Student: The target is autoinducer 2-degrading protein from Hyphomicrobiales, possibly just one domain of it: MFVQFVTINVKPGFADQFEKAFRINFEGTRKEPGNLRFDVLRSQDEPNRYTIYEVFRDEDAFQAHKQSEHYAECVRLIDPIIVLPRPKQYFDAVMIDLAGTEN

The starting binder is a nanobody, numbered sequentially along its chain: EVQLVESGGGLVQTGGSLRLSCTASGSISSFFMIGWYRQVPGTQYELVAGIFGDGIIVYEDSVKGRFTISRDNAKNTLYLQMNSLKPEDTGMYYCAGIAEGATSLSWGQGTQVTVSS

Here is the predicted structure of the unmutated complex.
């Protein structure tokens, strides 16, 4: 499994625009055969800070995600309204519950 | 689906001005976001300026204070007024937007802006 947390800081006043734009990536990513989890979280303490919890089958599945149209479109929309950098943390999967993500 | 057609590019000297226009075949007020992207040779596309559906405007830092984006909803036209042009502003400029509920941007064909020293 490939497991990543990404922190995204959105410029003040642009949270609604960020969420709308990021929905493109969210909806597209849910359709990827290699995506196991893709959660978009907003900090309660810092309302312009988002954390993306991502789980892919492997590194190849993650690279396919980064090559996707929905990824590219999302980046084009959010780049002007976010504060760089986007910190990333990588994890080994010890225990991941996927039962709640079944349709 | 919505056609976007740019005009107003050309050759101008450093310090000069140009005004770009983008005419849409449909209502531009229905876009979640519409704006101007540019591609400088050897680089990725970057948003120069954009207008969100609620009227909020965003500018790339390097053009703030020099460029002004505006729209005329009655004419379905987007404008970019470019003042104090620099050689670094040379590139292909694209009108692009995304309608509410769509999954990809619609792109115009581009208009060349060349700023000579």
């Amino acid at each position: 499994m490939f497991v990543q947390f990404v922190t995204i800081n959105v410029k003040p006043g642009f949270a609604d625009q960020f969420e709308k734009a990021f929905r493109i990536n969210f909806e597209g990513t849910r359709k990827e055969p290699g995506n196991l989890r893709f959660d978009v979280l907003r900090s309660q303490d810092e309302p312009n800070r988002y954390t993306i919890y991502e789980v892919f089958r492997d590194e190849d599945a993650f690279q396919a995600h980064k090559q996707s149209e929905h990824y590219a479109e999302c980046v084009r929309l959010i780049d002007p309204i976010i504060v760089l950098p986007r910190p990333k943390q990588y994890f080994d999967a010890v225990m991941i519950d996927l039962a709640g993500t079944e349709n | 689906e919505v056609q976007l057609v740019e005009s107003g590019g050309g050759l101008v000297q450093t310090g000069g001005s140009l005004r770009l226009s983008c005419t849409a075949s449909g209502s531009i007020s229905s876009f979640f976001m519409i704006g101007w992207y540019r591609q400088v040779p050897g680089t990725q596309y970057e948003l120069v300026a954009g207008i969100f559906g609620d009227g909020i405007i965003v500018y790339e830092d390097s053009v703030k204070g020099r460029f002004t984006i505006s729209r005329d909803n009655a004419k379905n036209t987007l404008y970019l007024q470019m003042n104090s042009l620099k050689p670094e502003d040379t590139g292909m400029y694209y009108c692009a937007g995304i309608a509410e509920g769509a999954t990809s941007l619609s792109w115009g064909q581009g208009t060349q802006v060349t700023v000579s020293s």

How does it sit?

Tutor: Every structure and binding outcome here comes from computation, not experiment. The nanobody covers helical target residues, including Q17, K20, E73, R76 and L77, and loop residues F14, P80 and I81. Its CDR1 and CDR2 lie mainly over Q17 and the nonpolar patches nearby. In CDR3, E100 forms a salt bridge with target K20. Framework residues join in, with Y37 and W107 against target R76 and L47 against P80.

Student: Binder F32 in CDR1 rests on target Q17, K20 and A21, and F52 in CDR2 on Q17 and I81. Explain what F32L with F52D does to binding.

Tutor: It impairs predicted binding, and the design has no reliable placement. Losing two rings and bringing a charge near target I81 could both hurt, but their effects can't be separated.

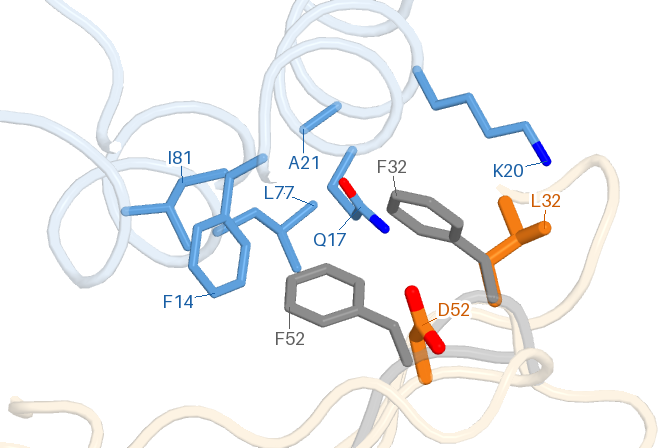
F32L and F52D, overlaid on the earlier pose near target Q17, K20 and I81, with old side chains gray, new ones orange and target residues blue. Only one of the repeated predictions is pictured each time, with dashes for its possible hydrogen bonds; the description keeps to bonds found in a majority of the models.

Student: Another design pairs F52L with I57K, whose isoleucine only grazes target F14. Does binding improve over the baseline, our best design so far?

Tutor: No, predicted binding declines, and the pose is uncertain. Leucine may cover target Q17 and I81 less well than a ring, though the lysine could also be responsible.

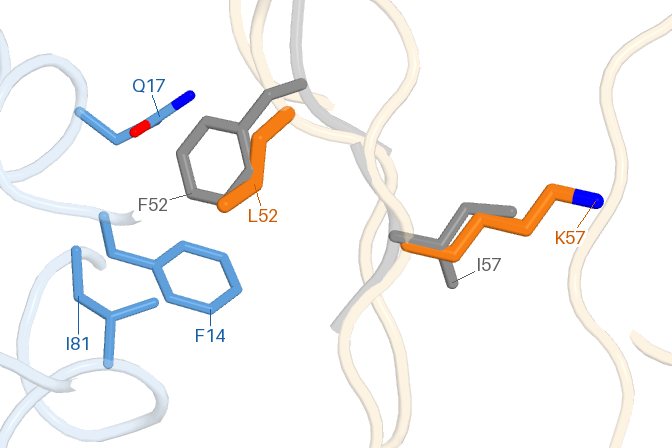
F52L and I57K, overlaid on the earlier pose near target F14, Q17 and I81.

Student: D54 in CDR2 hydrogen-bonds to target Q17. Does the D54E design lose affinity?

Tutor: No, it gains predicted affinity and becomes the baseline. E54 has no consistent contact itself, but binder F52 now reaches target F14, E100 lies against K20, and L105 meets L77. Perhaps the longer side chain lets the binder settle differently.

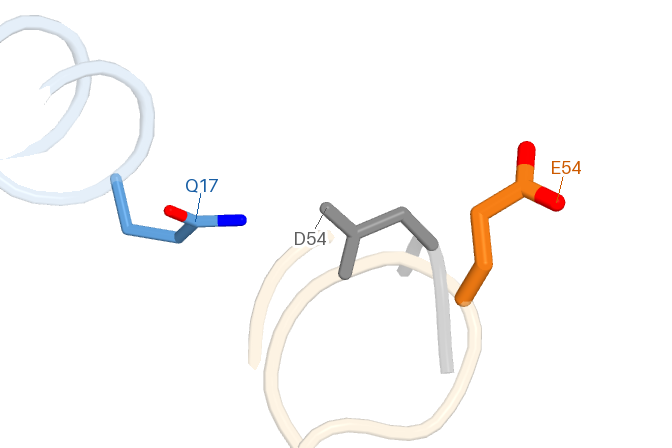
D54E beside target Q17.

Student: I'm tempted to drop F32W with F52L. Here F32 touches target K20 and A21, and F52 touches F14, Q17 and I81. Would I miss a better binder?

Tutor: No, drop it; predicted binding falls sharply, with no dependable pose. Tryptophan may crowd the helix, or leucine may underfill the space F52 occupies.

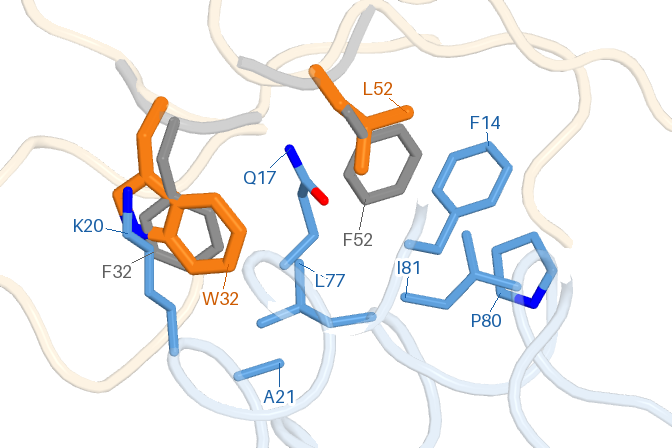
F32W and F52L, overlaid on the earlier pose near target F14, Q17, K20, A21 and I81.

Student: M33 in CDR1 leans on target L77. What does M33F do?

Tutor: It weakens predicted binding and leaves the placement unclear. In this baseline, a rigid ring may fit less easily than flexible methionine.

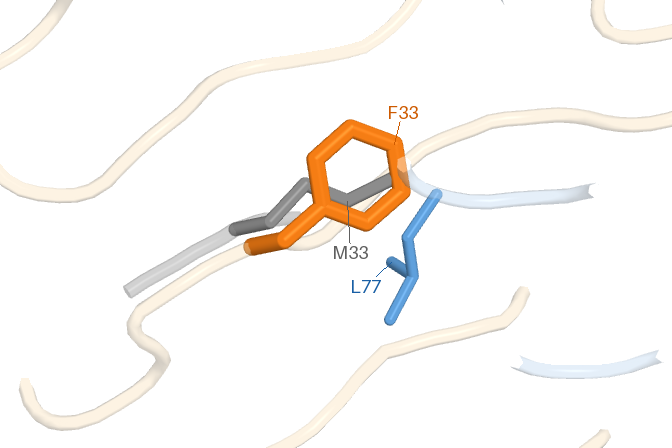
M33F beside target L77.

Student: V58 in CDR2 contacts target F14, and S104 in CDR3 contacts E73. Does V58D with S104R improve on the baseline?

Tutor: No, predicted binding declines steeply, and no trustworthy pose emerges. Burying aspartate beside a nonpolar loop is probably costly, though this pair alone can't assign blame.

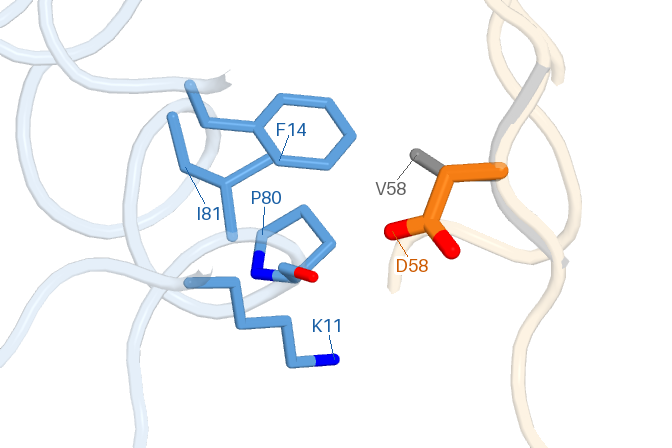
V58D, overlaid on the earlier pose near target F14, P80 and I81.

Student: Now S104R comes with I56K, replacing a CDR2 isoleucine that lies against target F14. Is affinity lost?

Tutor: No, predicted affinity rises, and both swaps enter the baseline. K56 keeps the F14 contact and hydrogen-bonds to the backbone of target G13. R104 forms a salt bridge with target E69, and binder E54 now bonds to Q17, although two contacts gained with D54E fade. Both long side chains reach new polar partners, so either could help. This also casts suspicion on V58D in the previous pair.

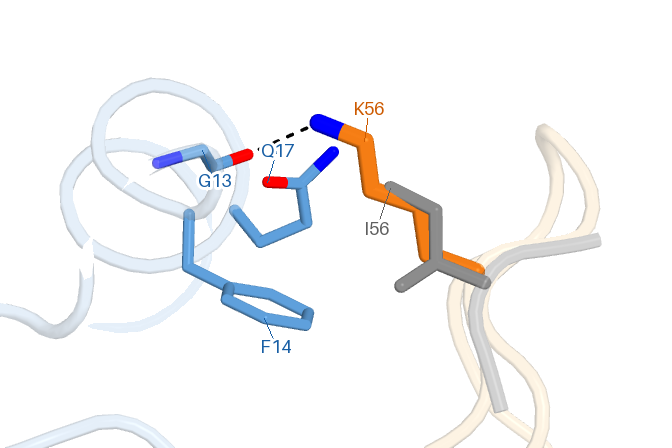
I56K near target G13, F14 and Q17.

Student: L105 in CDR3 touches target R76, and its backbone hydrogen-bonds to E73. If I skip L105F, do I miss a better binder?

Tutor: Yes, keep it; it is predicted to bind better and becomes the baseline. F105 retains both interactions and adds target L77, which binder F32 now touches too. The broad ring probably fills this stretch of helix better, despite binder Y37 losing its hydrogen bond to the R76 backbone.

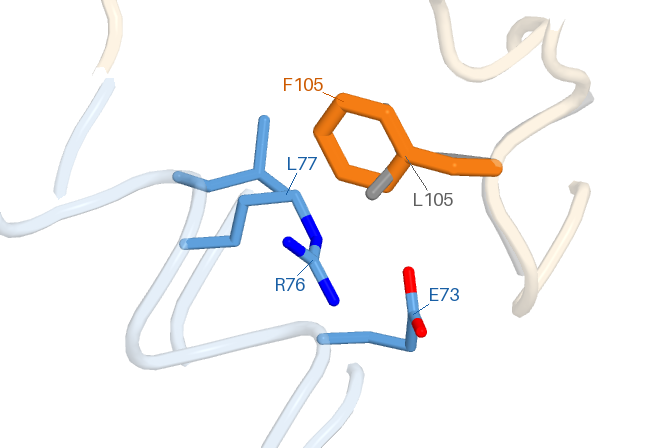
L105F beside target E73, R76 and L77.

Student: Explain the effect of F52L with F105T. Those rings cover target F14, Q17 and I81, and R76 and L77, respectively.

Tutor: Predicted binding is greatly impaired, and the pose is unresolved. Both patches probably lose nonpolar cover. Every design with F52L fares worse, but each carries a second swap.

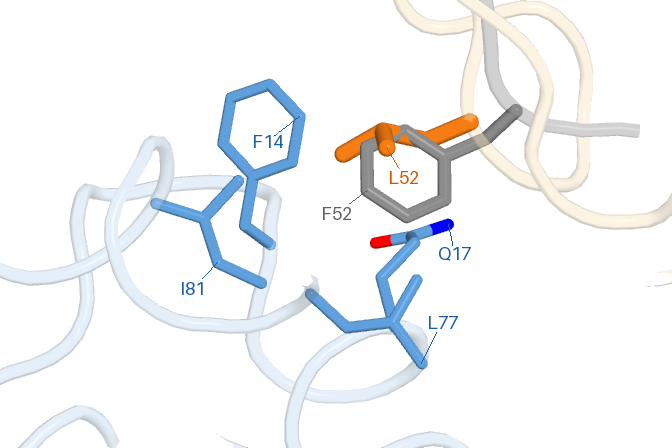
F52L, overlaid on the earlier pose near target F14, Q17 and I81.

Student: A102 in CDR3 just brushes target I24. Is binding better with A102V?

Tutor: No, it is predicted to be much worse. Valine still only skims I24, and binder Y37 loses contact with target R76. That hardly explains so large a drop; perhaps the branched side chain disturbs the loop.

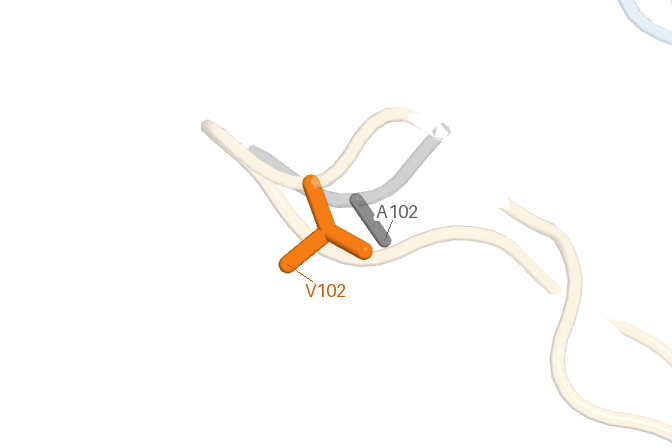
A102V, with no target residue near enough to be drawn.

Student: I98 in CDR3 sits against target L77. Does I98P cost affinity?

Tutor: Yes, a great deal in the prediction. Proline still touches L77, but binder E100 loses its salt bridge to target K20, and R104 lies less snugly against E69. Proline restricts the backbone and lacks an amide hydrogen, so it may misposition the rest of CDR3.

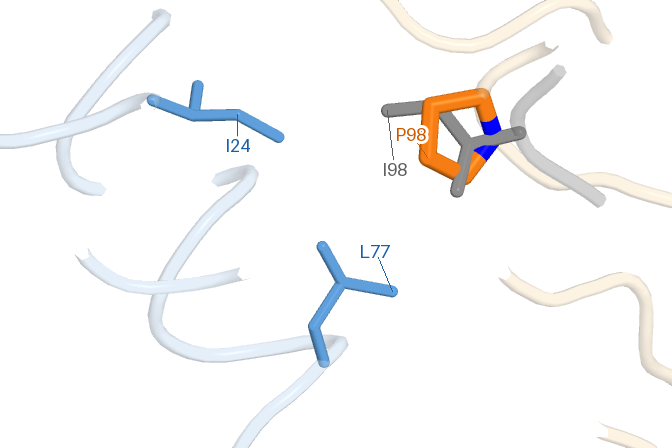
I98P near target I24 and L77.

Student: R104 lies along target E69 and pairs with its charge. Would dropping R104N mean missing a better binder?

Tutor: No, predicted binding is far weaker, with no settled pose. This swap isolates the arginine, and suggests that shorter, neutral asparagine can't replace its reach and positive charge.

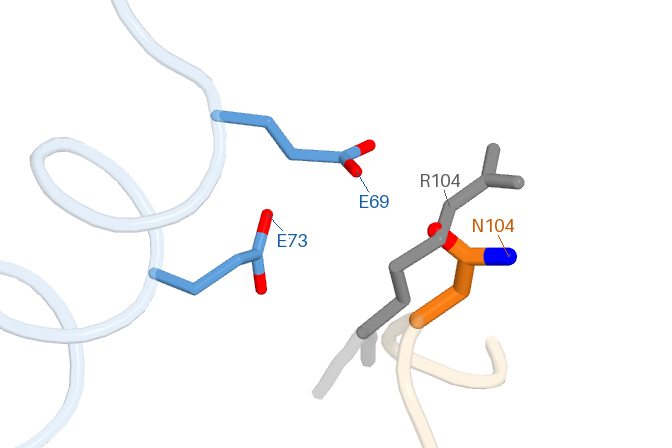
R104N, overlaid on the earlier pose near target E69 and E73.

Student: K56 bonds to target G13 and touches F14, which binder I57 hardly reaches. What do K56P and I57T do together?

Tutor: They leave predicted binding about the same, so the baseline stays. P56 keeps the F14 contact without the G13 bond, T57 remains peripheral, and binder F52 loses touch with F14. The lysine's hydrogen bond seems dispensable, at least in this pairing.

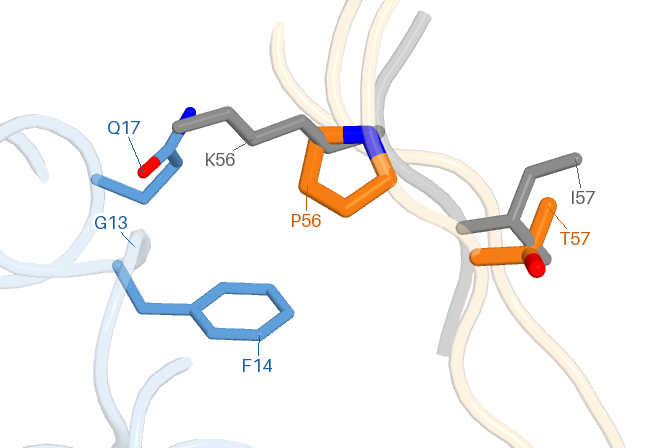
K56P and I57T near target G13, F14 and Q17.

Student: T103 in CDR3 lightly touches target I24 and E73, next to R104 and its bridge to E69. Does T103V with R104F beat the baseline?

Tutor: No, predicted binding drops heavily, and the placement is unreliable. Phenylalanine can't form the salt bridge, which fits the R104N result, although valine may contribute.

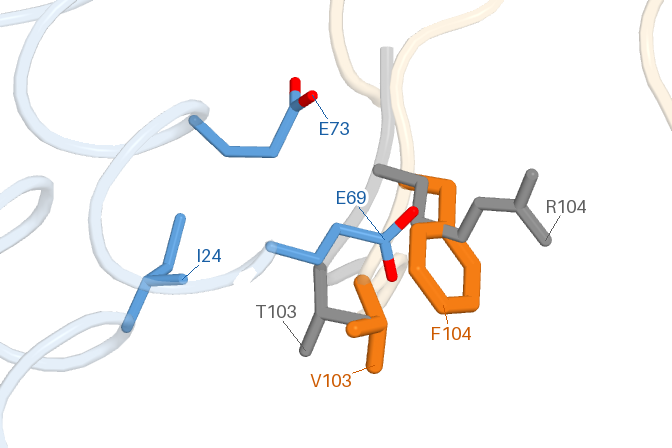
T103V and R104F, overlaid on the earlier pose near target I24, E69 and E73.

Student: F105 covers target R76 and L77, with its backbone bonded to E73. Does F105S lose affinity?

Tutor: Yes, the predicted loss is large, and no convincing pose remains. Serine could offer the same backbone bond, so the missing ring is the likely cause.

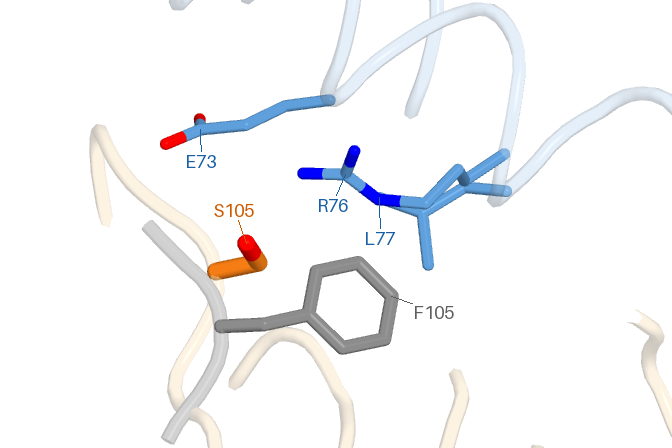
F105S beside target E73, R76 and L77.

Student: F105I replaces that same ring with a branched, nonpolar side chain. Would I miss a better binder by leaving it out?

Tutor: No, it is predicted to bind far worse. Yet I105 keeps the backbone bond and touches target E73, R76 and L77. Binder Y37 regains its bond to R76 and E100 lies against K20 again, while F32 loses Q17. These contacts don't explain the decline. Since leucine also trails phenylalanine, the flat aromatic shape may be what counts.

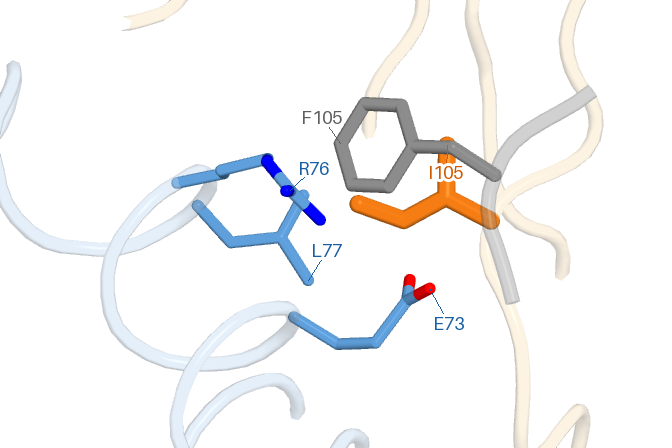
F105I beside target E73, R76 and L77.

Student: M33 touches target L77, while A99 in CDR3 has no lasting target contact. Explain what M33F with A99L does.

Tutor: It enhances predicted binding, and both swaps are carried forward. F33 still touches L77, and L99 makes no consistent target contact, so the contacts leave the gain unexplained. M33F alone fared worse on an earlier baseline. Leucine may support the loops around the ring, or intervening swaps such as L105F may make it a better fit; neither new residue can take sole credit.

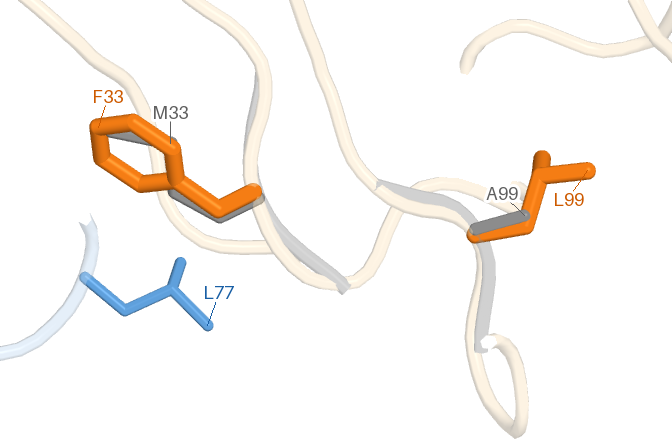
M33F and A99L near target L77.

Student: V58 rests against target F14 and P80. Does V58T improve binding over the baseline?

Tutor: No, predicted binding declines sharply. T58 keeps its contact with P80 and hydrogen-bonds to that residue's backbone, but loses F14. Threonine is about valine's size, so polarity is the likely problem, as suspected for V58D. A new hydrogen bond need not repay lost nonpolar contact.

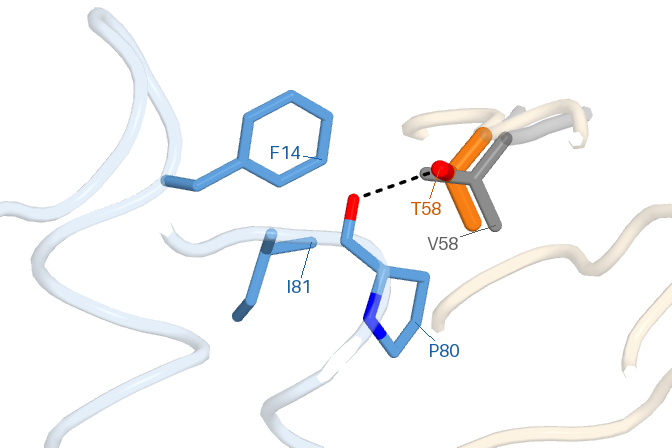
V58T near target F14, P80 and I81.

Student: Which design is best overall?

Tutor: The one carrying M33F, D54E, I56K, A99L, S104R and L105F. It has a confidently modelled interface and is predicted to bind far better than the start.

Its sequence is: EVQLVESGGGLVQTGGSLRLSCTASGSISSFFFIGWYRQVPGTQYELVAGIFGEGKIVYEDSVKGRFTISRDNAKNTLYLQMNSLKPEDTGMYYCAGILEGATRFSWGQGTQVTVSS

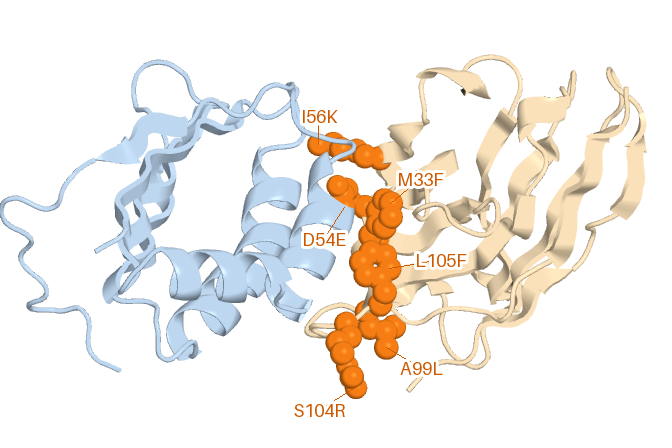
The whole final complex, with the target pale blue, the binder pale orange and side chains that differ from the start as orange spheres.

Student: So what does this target want from a binder?

Tutor: The predictions favor nonpolar cover flanked by well-placed charges. The clearest preferences are phenylalanine at binder position 105, over target R76 and L77; valine at 58, against F14 and P80; and arginine at 104, reaching E69. They also favor glutamate over aspartate at 54, near target Q17, and designs that keep E100 paired with K20. F32 and F52 look worth retaining, though they are only ever replaced in paired swaps. F33 is favored with L99 in the later background, while positions 56 and 57 seem more tolerant.

Avoid polar side chains at binder position 58, smaller ones at 105, neutral ones at 104, proline at 98 and valine at 102. Even where a swap preserves its own contacts, predicted binding can suffer, so the shape of CDR3 probably matters along with what it touches.